# Minibinder variants against a bacterial ribosomal-protein-alanine acetyltransferase

The target is a bacterial ribosomal-protein-alanine acetyltransferase.

Target sequence: MIELTTSRLLIRTAHEADATKFAHFEDKNKLHWASTAVLLDVDVSSEAYWKQKIKEFANQQSIRFLIFHQGQLIGISNFTQMFRGPFQACYLGYKIDRDFEGQGLMYEALNKAIFYMFDVQNMHRIMANYMPTNERSEKLLMRLGFQKEGYAKNYLLINGKWEDHILTALTNTNWKKQ

Starting binder: SEEERRRLQERARFLIAQEKDLEARAAEIRERLESLPPGSEEAASLARQANAAGTLLNITFFQIMDTFEELRKQ

Co-folded model of the target and the binder:
């Protein structure tokens, strides 16, 4: 279990009990309805998926952070495919609740999480790729100090279309040789 | 609508299957890449595949979340 704190945020890895938080990432009124009505198969299926997925996190070379603001889950930051050997790198993905955008919260969370990945996990390099139309990710990654390293044309098939991606990385200048 | 709900359920199943395939492929790439000389052509090719797989895994993870959220609204 990894737990980090900032001035406004608690940032931690998941427990199995968090499966319901994944299923109810934003809708405050849904739980009230669920307590008084027969639950839809959709909600049960989502919780079942997340329970199984959380069990799998422990067996993957990854660190996935839940981001809490005043006890509410507002975002997720995934550091995945932690490669060692000559690579010493991983891949960053993140998402924040729409209602919490524009408040510097994801920057605050990622700044802390990246420091942990460099200082405690001794990763040499973190890669983050995004579609050119994703202006919010570009601004956030540039503010965090990521450097553009390439442009990959027709890189990934997303929603039936081959999408371009901007390739970026952030390097740990304090990486410690083992 | 019931048709819309069915399409979203099919999308969720597809995305979950895609995620599993990508996780398996990423594990294979990781094992091979960590054992190769960093200057080899095989290592360069696998590094490009790792970059693509890692990016798509993160996208797929959040697409699954979005699909379940949309199903919940139905």
């Amino acid at each position: 279990m990894i737990e980090l704190t900032t001035s406004r945020l608690l940032i931690r890895t998941a427990h199995e009990a968090d499966a319901t938080k994944f299923a109810h990432f934003e809708d405050k009124n849904k739980l009230h309805w669920a307590s008084t009505a027969v639950l839809l198969d959709v909600d049960v299926s989502s919780e079942a998926y997340w329970k199984q997925k959380i069990k799998e996190f422990a067996n993957q070379q990854s660190i996935r952070f839940l981001i809490f603001h005043q006890g509410q889950l507002i975002g997720i930051s995934n550091f995945t495919q932690m490669f060692r050997g000559p690579f010493q790198a991983c891949y960053l993905g993140y998402k924040i609740d729409r209602d919490f955008e524009g408040q510097g919260l994801m920057y605050e969370a990622l700044n802390k999480a990246i420091f942990y990945m460099f200082d405690v996990q001794n990763m040499h390099r973190i890669m983050a790729n995004y579609m050119p139309t994703n202006e919010r990710s570009e601004k956030l990654l540039m503010r965090l100090g990521f450097q553009k390293e390439g442009y990959a044309k027709n890189y990934l098939l997303i929603n039936g279309k081959w999408e371009d991606h901007i390739l970026t990385a952030l390097t740990n200048t304090n990486w410690k040789k083992q | 609508s019931e048709e819309e709900r069915r399409r979203l359920q099919e999308r969720a199943r597809f995305l979950i299957a895609q995620e599993k395939d990508l996780e398996a492929r990423a594990a294979e790439i990781r094992e091979r890449l960590e054992s190769l000389p960093p200057g080899s052509e095989e290592a360069a090719s696998l590094a490009r595949q790792a970059n693509a797989a890692g990016t798509l895994l993160n996208i797929t993870f959040f697409q699954i979340m979005d699909t379940f959220e949309e199903l919940r609204k139905q």

All structures and outcomes here are model predictions, and none has been tested by experiment.

## 1. F62D+Q63I

By the model's reckoning, F62D+Q63I is a far weaker binder than the starting design, which remains the current lead. Binder F62 lies against target I76, G93, Y94 and K95, and binder Q63 hydrogen-bonds to target N159. The candidate cannot be placed reliably. Putting a charge where an aromatic ring fits is probably costly, although isoleucine also gives up a hydrogen-bonding side chain.

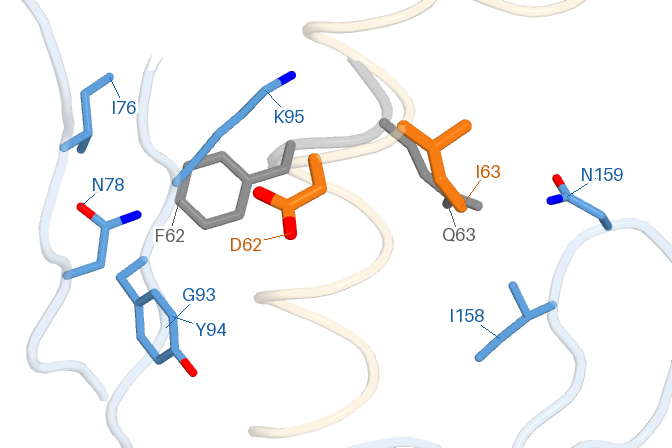
F62D+Q63I laid onto the earlier pose, with old side chains gray, new ones orange and target residues, including I76, Y94, K95 and N159, blue. Each close-up shows one of several predicted models, with close polar atoms joined by dashes; the text counts only contacts that most of the models share.

## 2. N51T

The takeaway for N51T is that predicted binding holds about steady. Threonine stays against target Y91 and trades asparagine's hydrogen bonds to target N129 and Y155 for a side-chain bond to Y91. The exchange appears roughly even, and the current lead is unchanged.

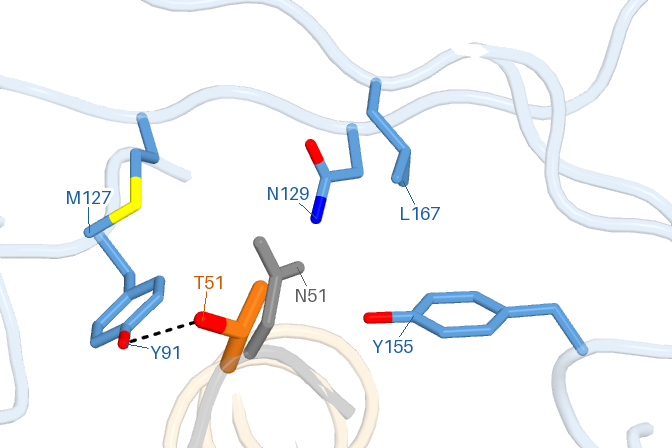
N51T beside target Y91, N129 and Y155.

## 3. G54A

Built into the current lead, G54A tightens predicted binding. Glycine, in the binder's second helix, only grazes target Q81 and Y91, whereas alanine's methyl group rests against both. It probably fills a small gap, and alanine also favors a helix more than glycine does. This candidate becomes the current lead.

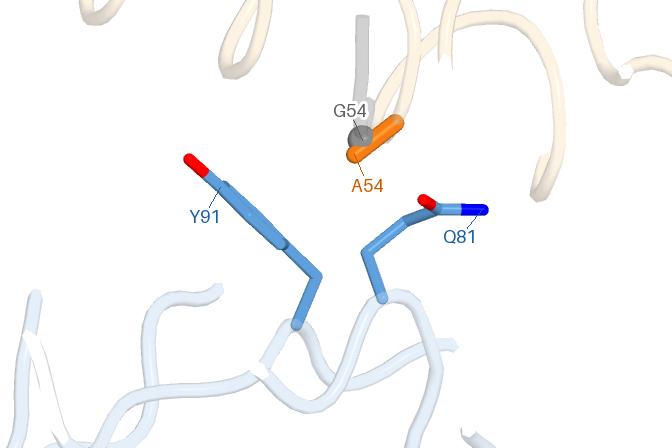
G54A beside target Q81 and Y91.

## 4. E19Y

The model rates E19Y about as good a binder as the current lead. Glutamate, in the first helix, hydrogen-bonds to target Y49 and forms a salt bridge with target K53. Tyrosine instead lies against target Y49, W50 and K53, and the pose shifts. The new packing may offset the lost polar bonds. The substitution is not kept.

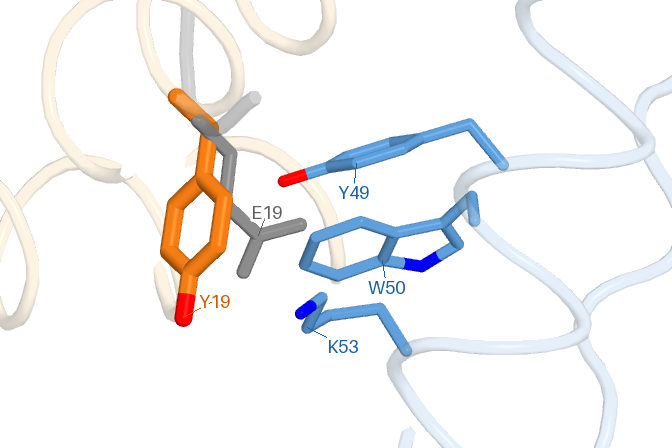
E19Y beside target Y49, W50 and K53.

## 5. E19M+N58L

For E19M+N58L, predicted binding deteriorates sharply, and the pair is dropped. No dependable pose emerges. Methionine cannot reproduce glutamate's polar bonds to target Y49 and K53, but tyrosine loses them without evident harm. That casts some suspicion on leucine, which may fit poorly where binder N58 meets target G93, though neither substitution is tested alone.

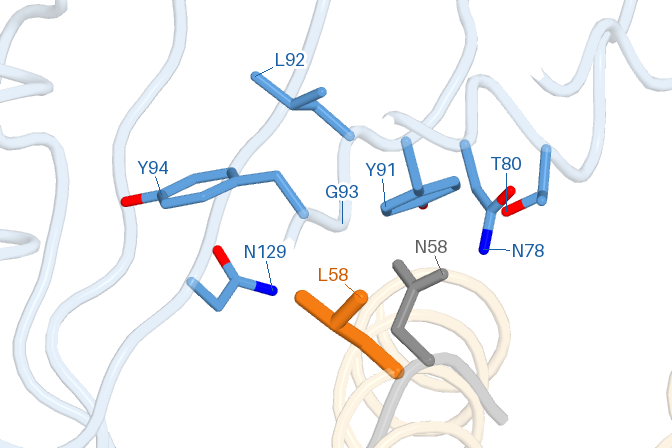
N58L laid onto the earlier pose, near target N78, T80, Y91 and G93.

## 6. R11H+L57E

Introduced into the current lead, R11H+L57E roughly preserves predicted binding. In the first helix, histidine loses arginine's hydrogen bond to target N159. In the second, where leucine only brushes target Q81, glutamate hydrogen-bonds to it and forms a salt bridge with target R64. Gain and loss may cancel, and neither substitution is carried forward.

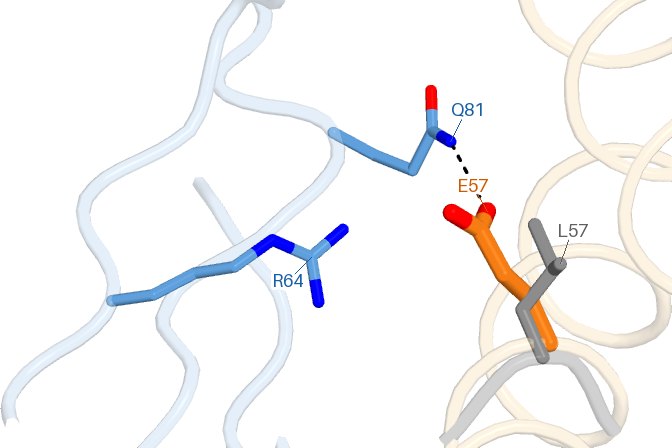
L57E beside target R64 and Q81.

## 7. F62H

As modelled, F62H is a weaker binder than the current lead and is set aside. Histidine stays against target Y94 and K95 and adds a hydrogen bond to the Y94 backbone, but loses phenylalanine's contact with target I76 and G93. Together with the aspartate candidate, this suggests that the site prefers a large nonpolar ring to a polar group.

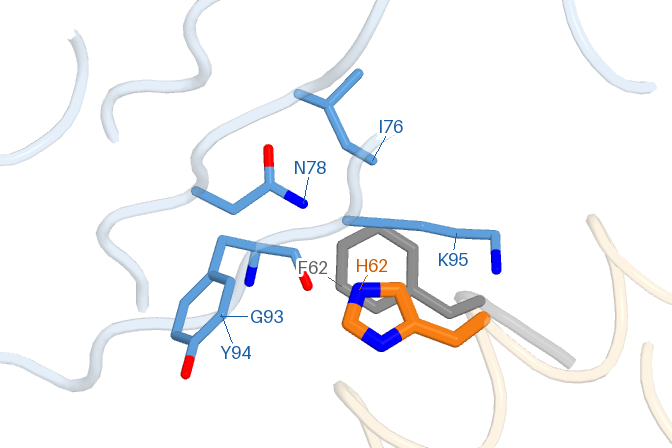
F62H among target I76, G93, Y94 and K95.

## 8. P38V+A52P

The upshot of P38V+A52P is that predicted binding deteriorates, so neither is kept. In the binder's loop, valine largely loses proline's contact with target P86. In the second helix, P52 still touches target Y155 but lacks alanine's backbone hydrogen bond to it, consistent with proline having no backbone NH. Either loss could matter.

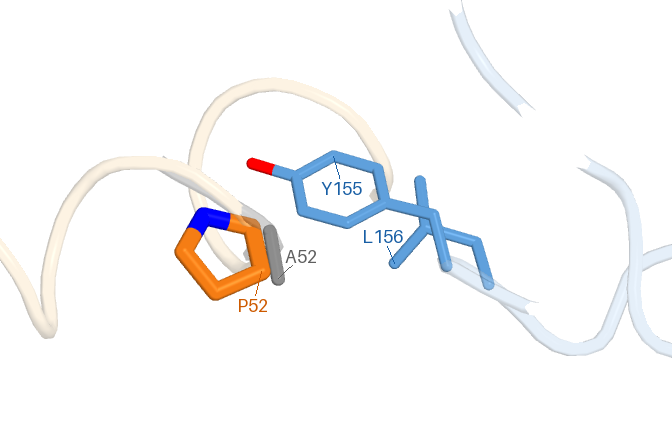
A52P beside target Y155 and L156.

## 9. A52P+A54V

Placed in the current lead, A52P+A54V loosens predicted binding and is discarded. Proline again removes the backbone hydrogen bond to target Y155. Valine touches target Q81 and Y91 as alanine does, while binder N51 exchanges its hydrogen bonds to target N129 and Y155 for a bond to Y91. Proline is a plausible cause, since both candidates carrying it fare worse, but valine's bulk may contribute.

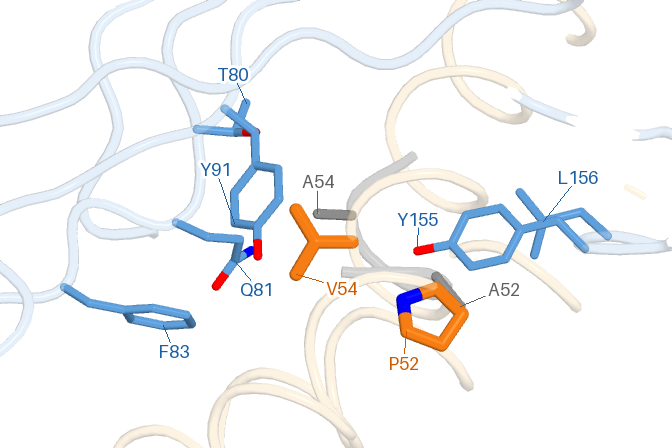
A52P+A54V near target Q81, Y91, Y155 and L156.

## 10. I16T+N51T

By the model's reckoning, I16T+N51T is a stronger binder than the current lead and replaces it. Binder T16, in the first helix, touches target Y49 as isoleucine does. Binder T51 again hydrogen-bonds to target Y91 in place of N129 and Y155, and binder T55 gains contact with Y155. N51T alone is neutral in the starting design, so the gain may come from I16T or from a combined effect, perhaps involving binder A54. The contacts do not settle this.

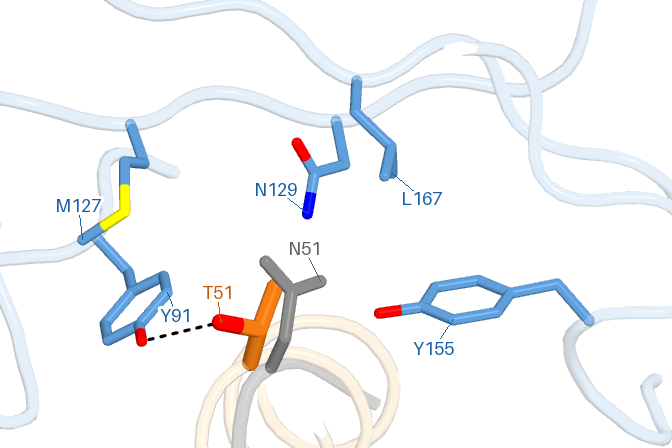
N51T near target Y91, M127, N129 and Y155.

## 11. R30T+I64L

With R30T+I64L, predicted binding falls steeply, and the current lead stands. From the first helix, arginine reaches target Q61 and F83 and hydrogen-bonds to the backbone of target M82. The shorter threonine keeps only F83. Leucine at binder position 64 retains the contact with target Y49, so losing arginine's reach is the likelier cause, though it is not isolated.

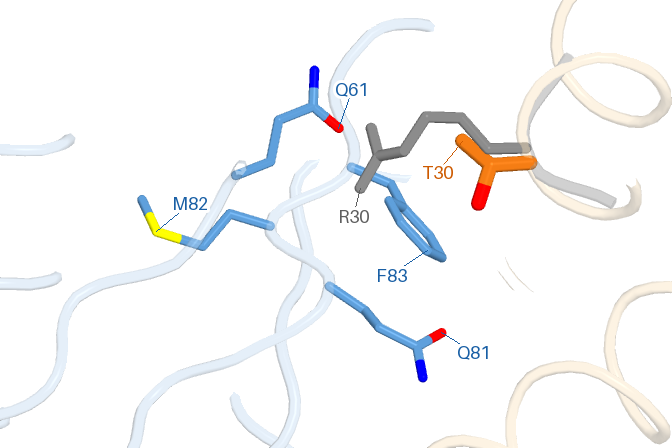
R30T near target Q61, M82 and F83.

## 12. L56F+M65G

Engineered into the current lead, L56F+M65G greatly loosens predicted binding and is not kept. Phenylalanine extends leucine's contact with target L156 to L157 and I158. Glycine, however, gives up methionine's packing against target W50 and I76, leaving only a faint touch on W50. An emptied hydrophobic site and a more flexible second helix may outweigh anything the larger ring adds.

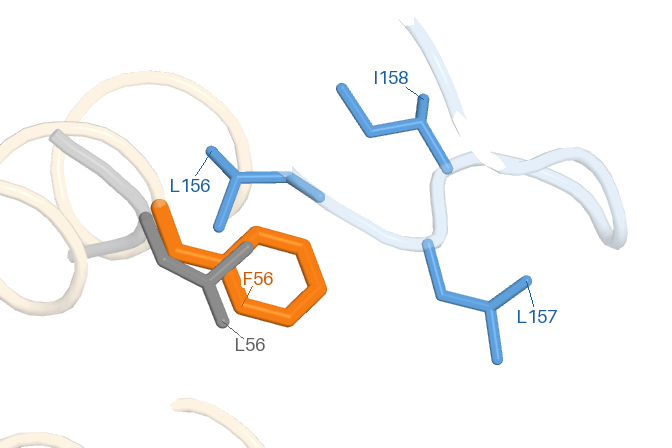
L56F beside target L156, L157 and I158.

## 13. A26L+I59T

The model rates A26L+I59T a stronger binder, making it the current lead. In the first helix, leucine settles against target Q81, which alanine scarcely reaches. In the second, threonine keeps isoleucine's contact with target I158. The added reach of leucine is a plausible explanation, but this pair alone cannot assign the credit.

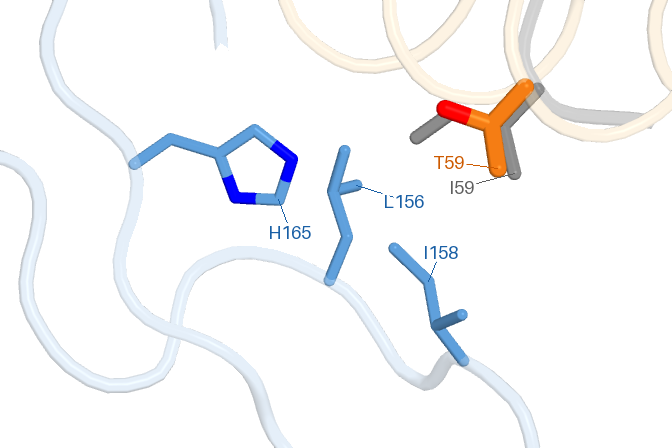
I59T near target L156, I158 and H165.

## 14. T59I

The takeaway for T59I is that predicted binding stays about level, so the current lead keeps T59. Both side chains rest against target I158, and the position seems to accept either. Because this reversal leaves binder L26 in place, it points to A26L as the source of the preceding gain.

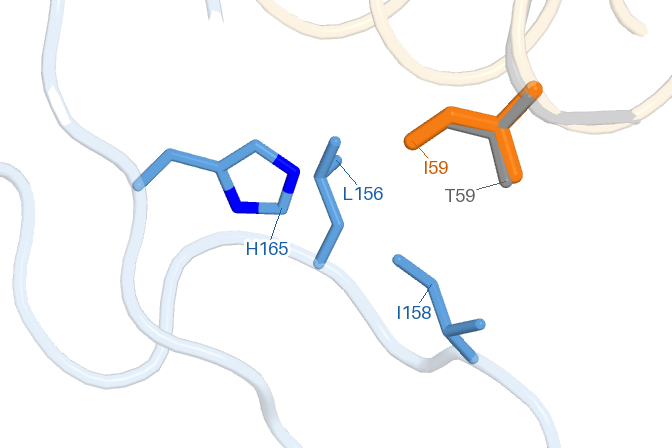
T59I near target L156, I158 and H165.

## 15. S35P

Built into the current lead, S35P tightens predicted binding and is carried forward. Neither residue at this loop position makes lasting contact with the target. Nearby, binder L26 gains contact with target F83, binder L33 takes over from P38 against target P86, and binder E34 hydrogen-bonds to the backbone of target R84. Proline may act indirectly, stiffening the loop in a shape that seats the end of the first helix better.

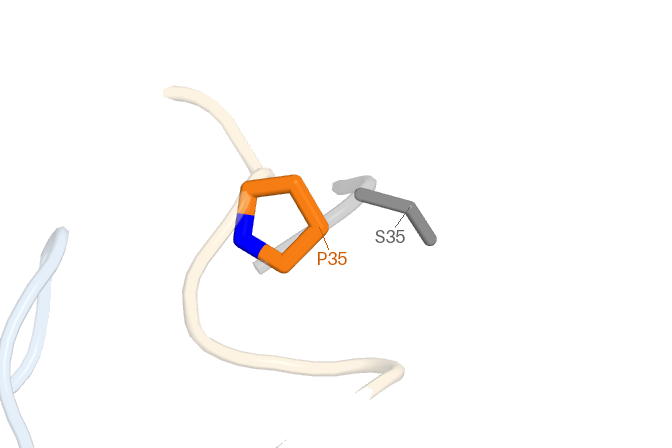
S35P with the old binder laid onto the new pose and no target residue close enough to be drawn.

## 16. T55Q

As modelled, T55Q is a weaker binder than the current lead and is dropped. Threonine, in the second helix, hydrogen-bonds to target N129 and nestles against N129, Y155 and L156. Glutamine reaches target H165 but loses both the hydrogen bond and the Y155 contact. A short polar side chain seems better matched to this spacing.

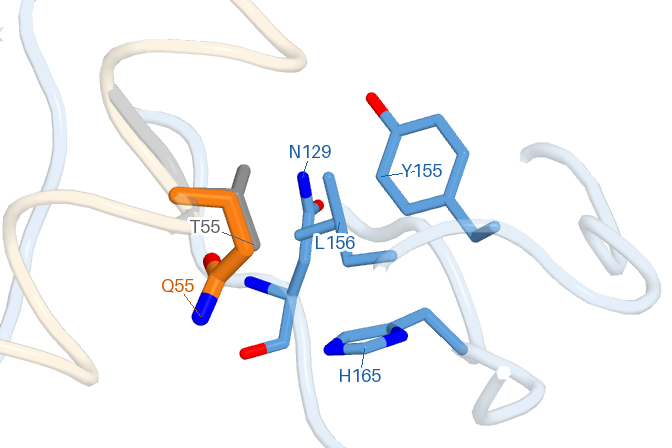
T55Q among target N129, Y155, L156 and H165.

## 17. E34Y+F61L

For E34Y+F61L, predicted binding deteriorates severely, and neither is kept. Binder E34 hydrogen-bonds to the backbone of target R84, while binder F61 sits among target W50, K53, F57 and I76. The candidate has no trustworthy pose. Leucine may underfill that largely aromatic site, and tyrosine may disturb the R84 contact, but the effects cannot be separated.

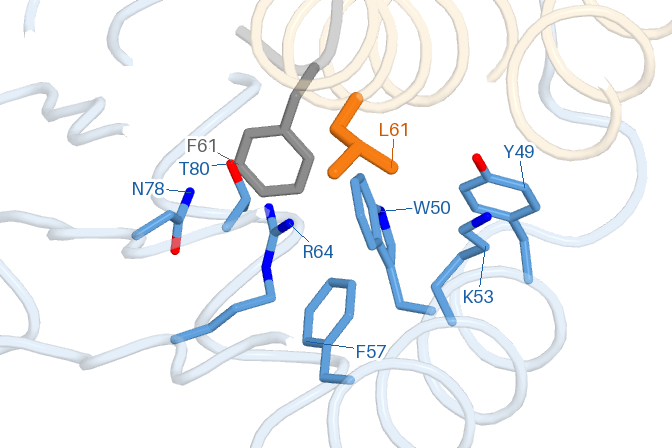
F61L near target Y49, W50, K53 and F57.

## 18. T16Y+L33W

Introduced into the current lead, T16Y+L33W greatly loosens predicted binding and is discarded. Binder T16 lies against target Y49, and binder L33 against target P86 and F87. The model cannot place the candidate with confidence. Both substitutions add bulky rings to the first helix, so crowding at either site is possible.

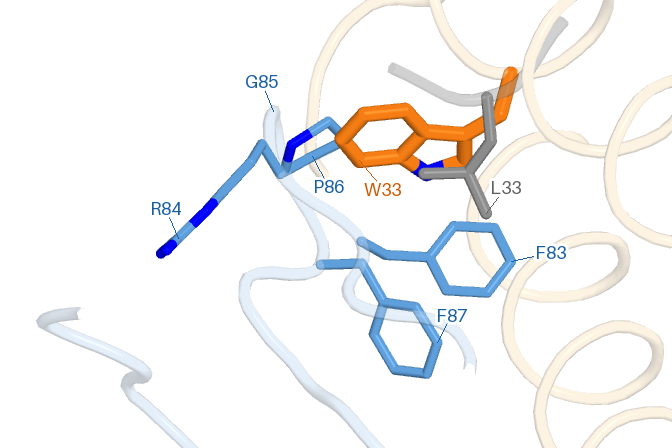
L33W laid onto the earlier pose, near target F83, P86 and F87.

## The resulting design

The best design overall carries I16T+A26L+S35P+N51T+G54A+I59T. It is predicted to bind far better than the start, and its interface is modelled with confidence.

Final binder: SEEERRRLQERARFLTAQEKDLEARLAEIRERLEPLPPGSEEAASLARQATAAATLLNTTFFQIMDTFEELRKQ

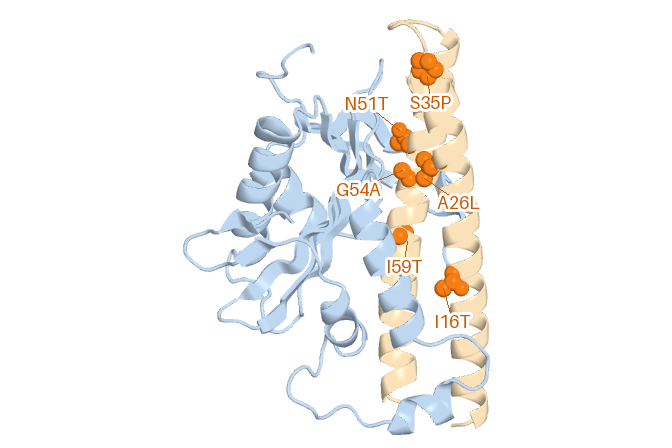
The whole final complex, with the target pale blue, the binder pale orange and side chains that differ from the start as orange spheres.

## What this target wants from a binder

The predictions favor large nonpolar side chains on the binder's second helix: F61 against target W50, F57 and I76, F62 against target I76 and G93 to K95, and M65 against target F22 and W50. The evidence is clearest for F62, as the others change only in pairs. Earlier in that helix, small residues are favored, with A54 against target Q81 and Y91 and T55 hydrogen-bonding to target N129. Binder position 51 accepts asparagine or threonine, and position 59 isoleucine or threonine.

On the first helix, the predictions favor leucine at 26 and keeping the long arginine at 30, both facing target Q81 to F83, with proline at 35 in the adjoining loop. Threonine suits position 16, at least alongside T51, and position 19 takes glutamate or tyrosine.

The modelled results argue against polar residues at binder position 62, glutamine at 55 and probably proline at 52. Paired substitutions also advise caution with shrinking positions 30, 61 or 65, with leucine at 58, and with bulky aromatics at 16 or 33.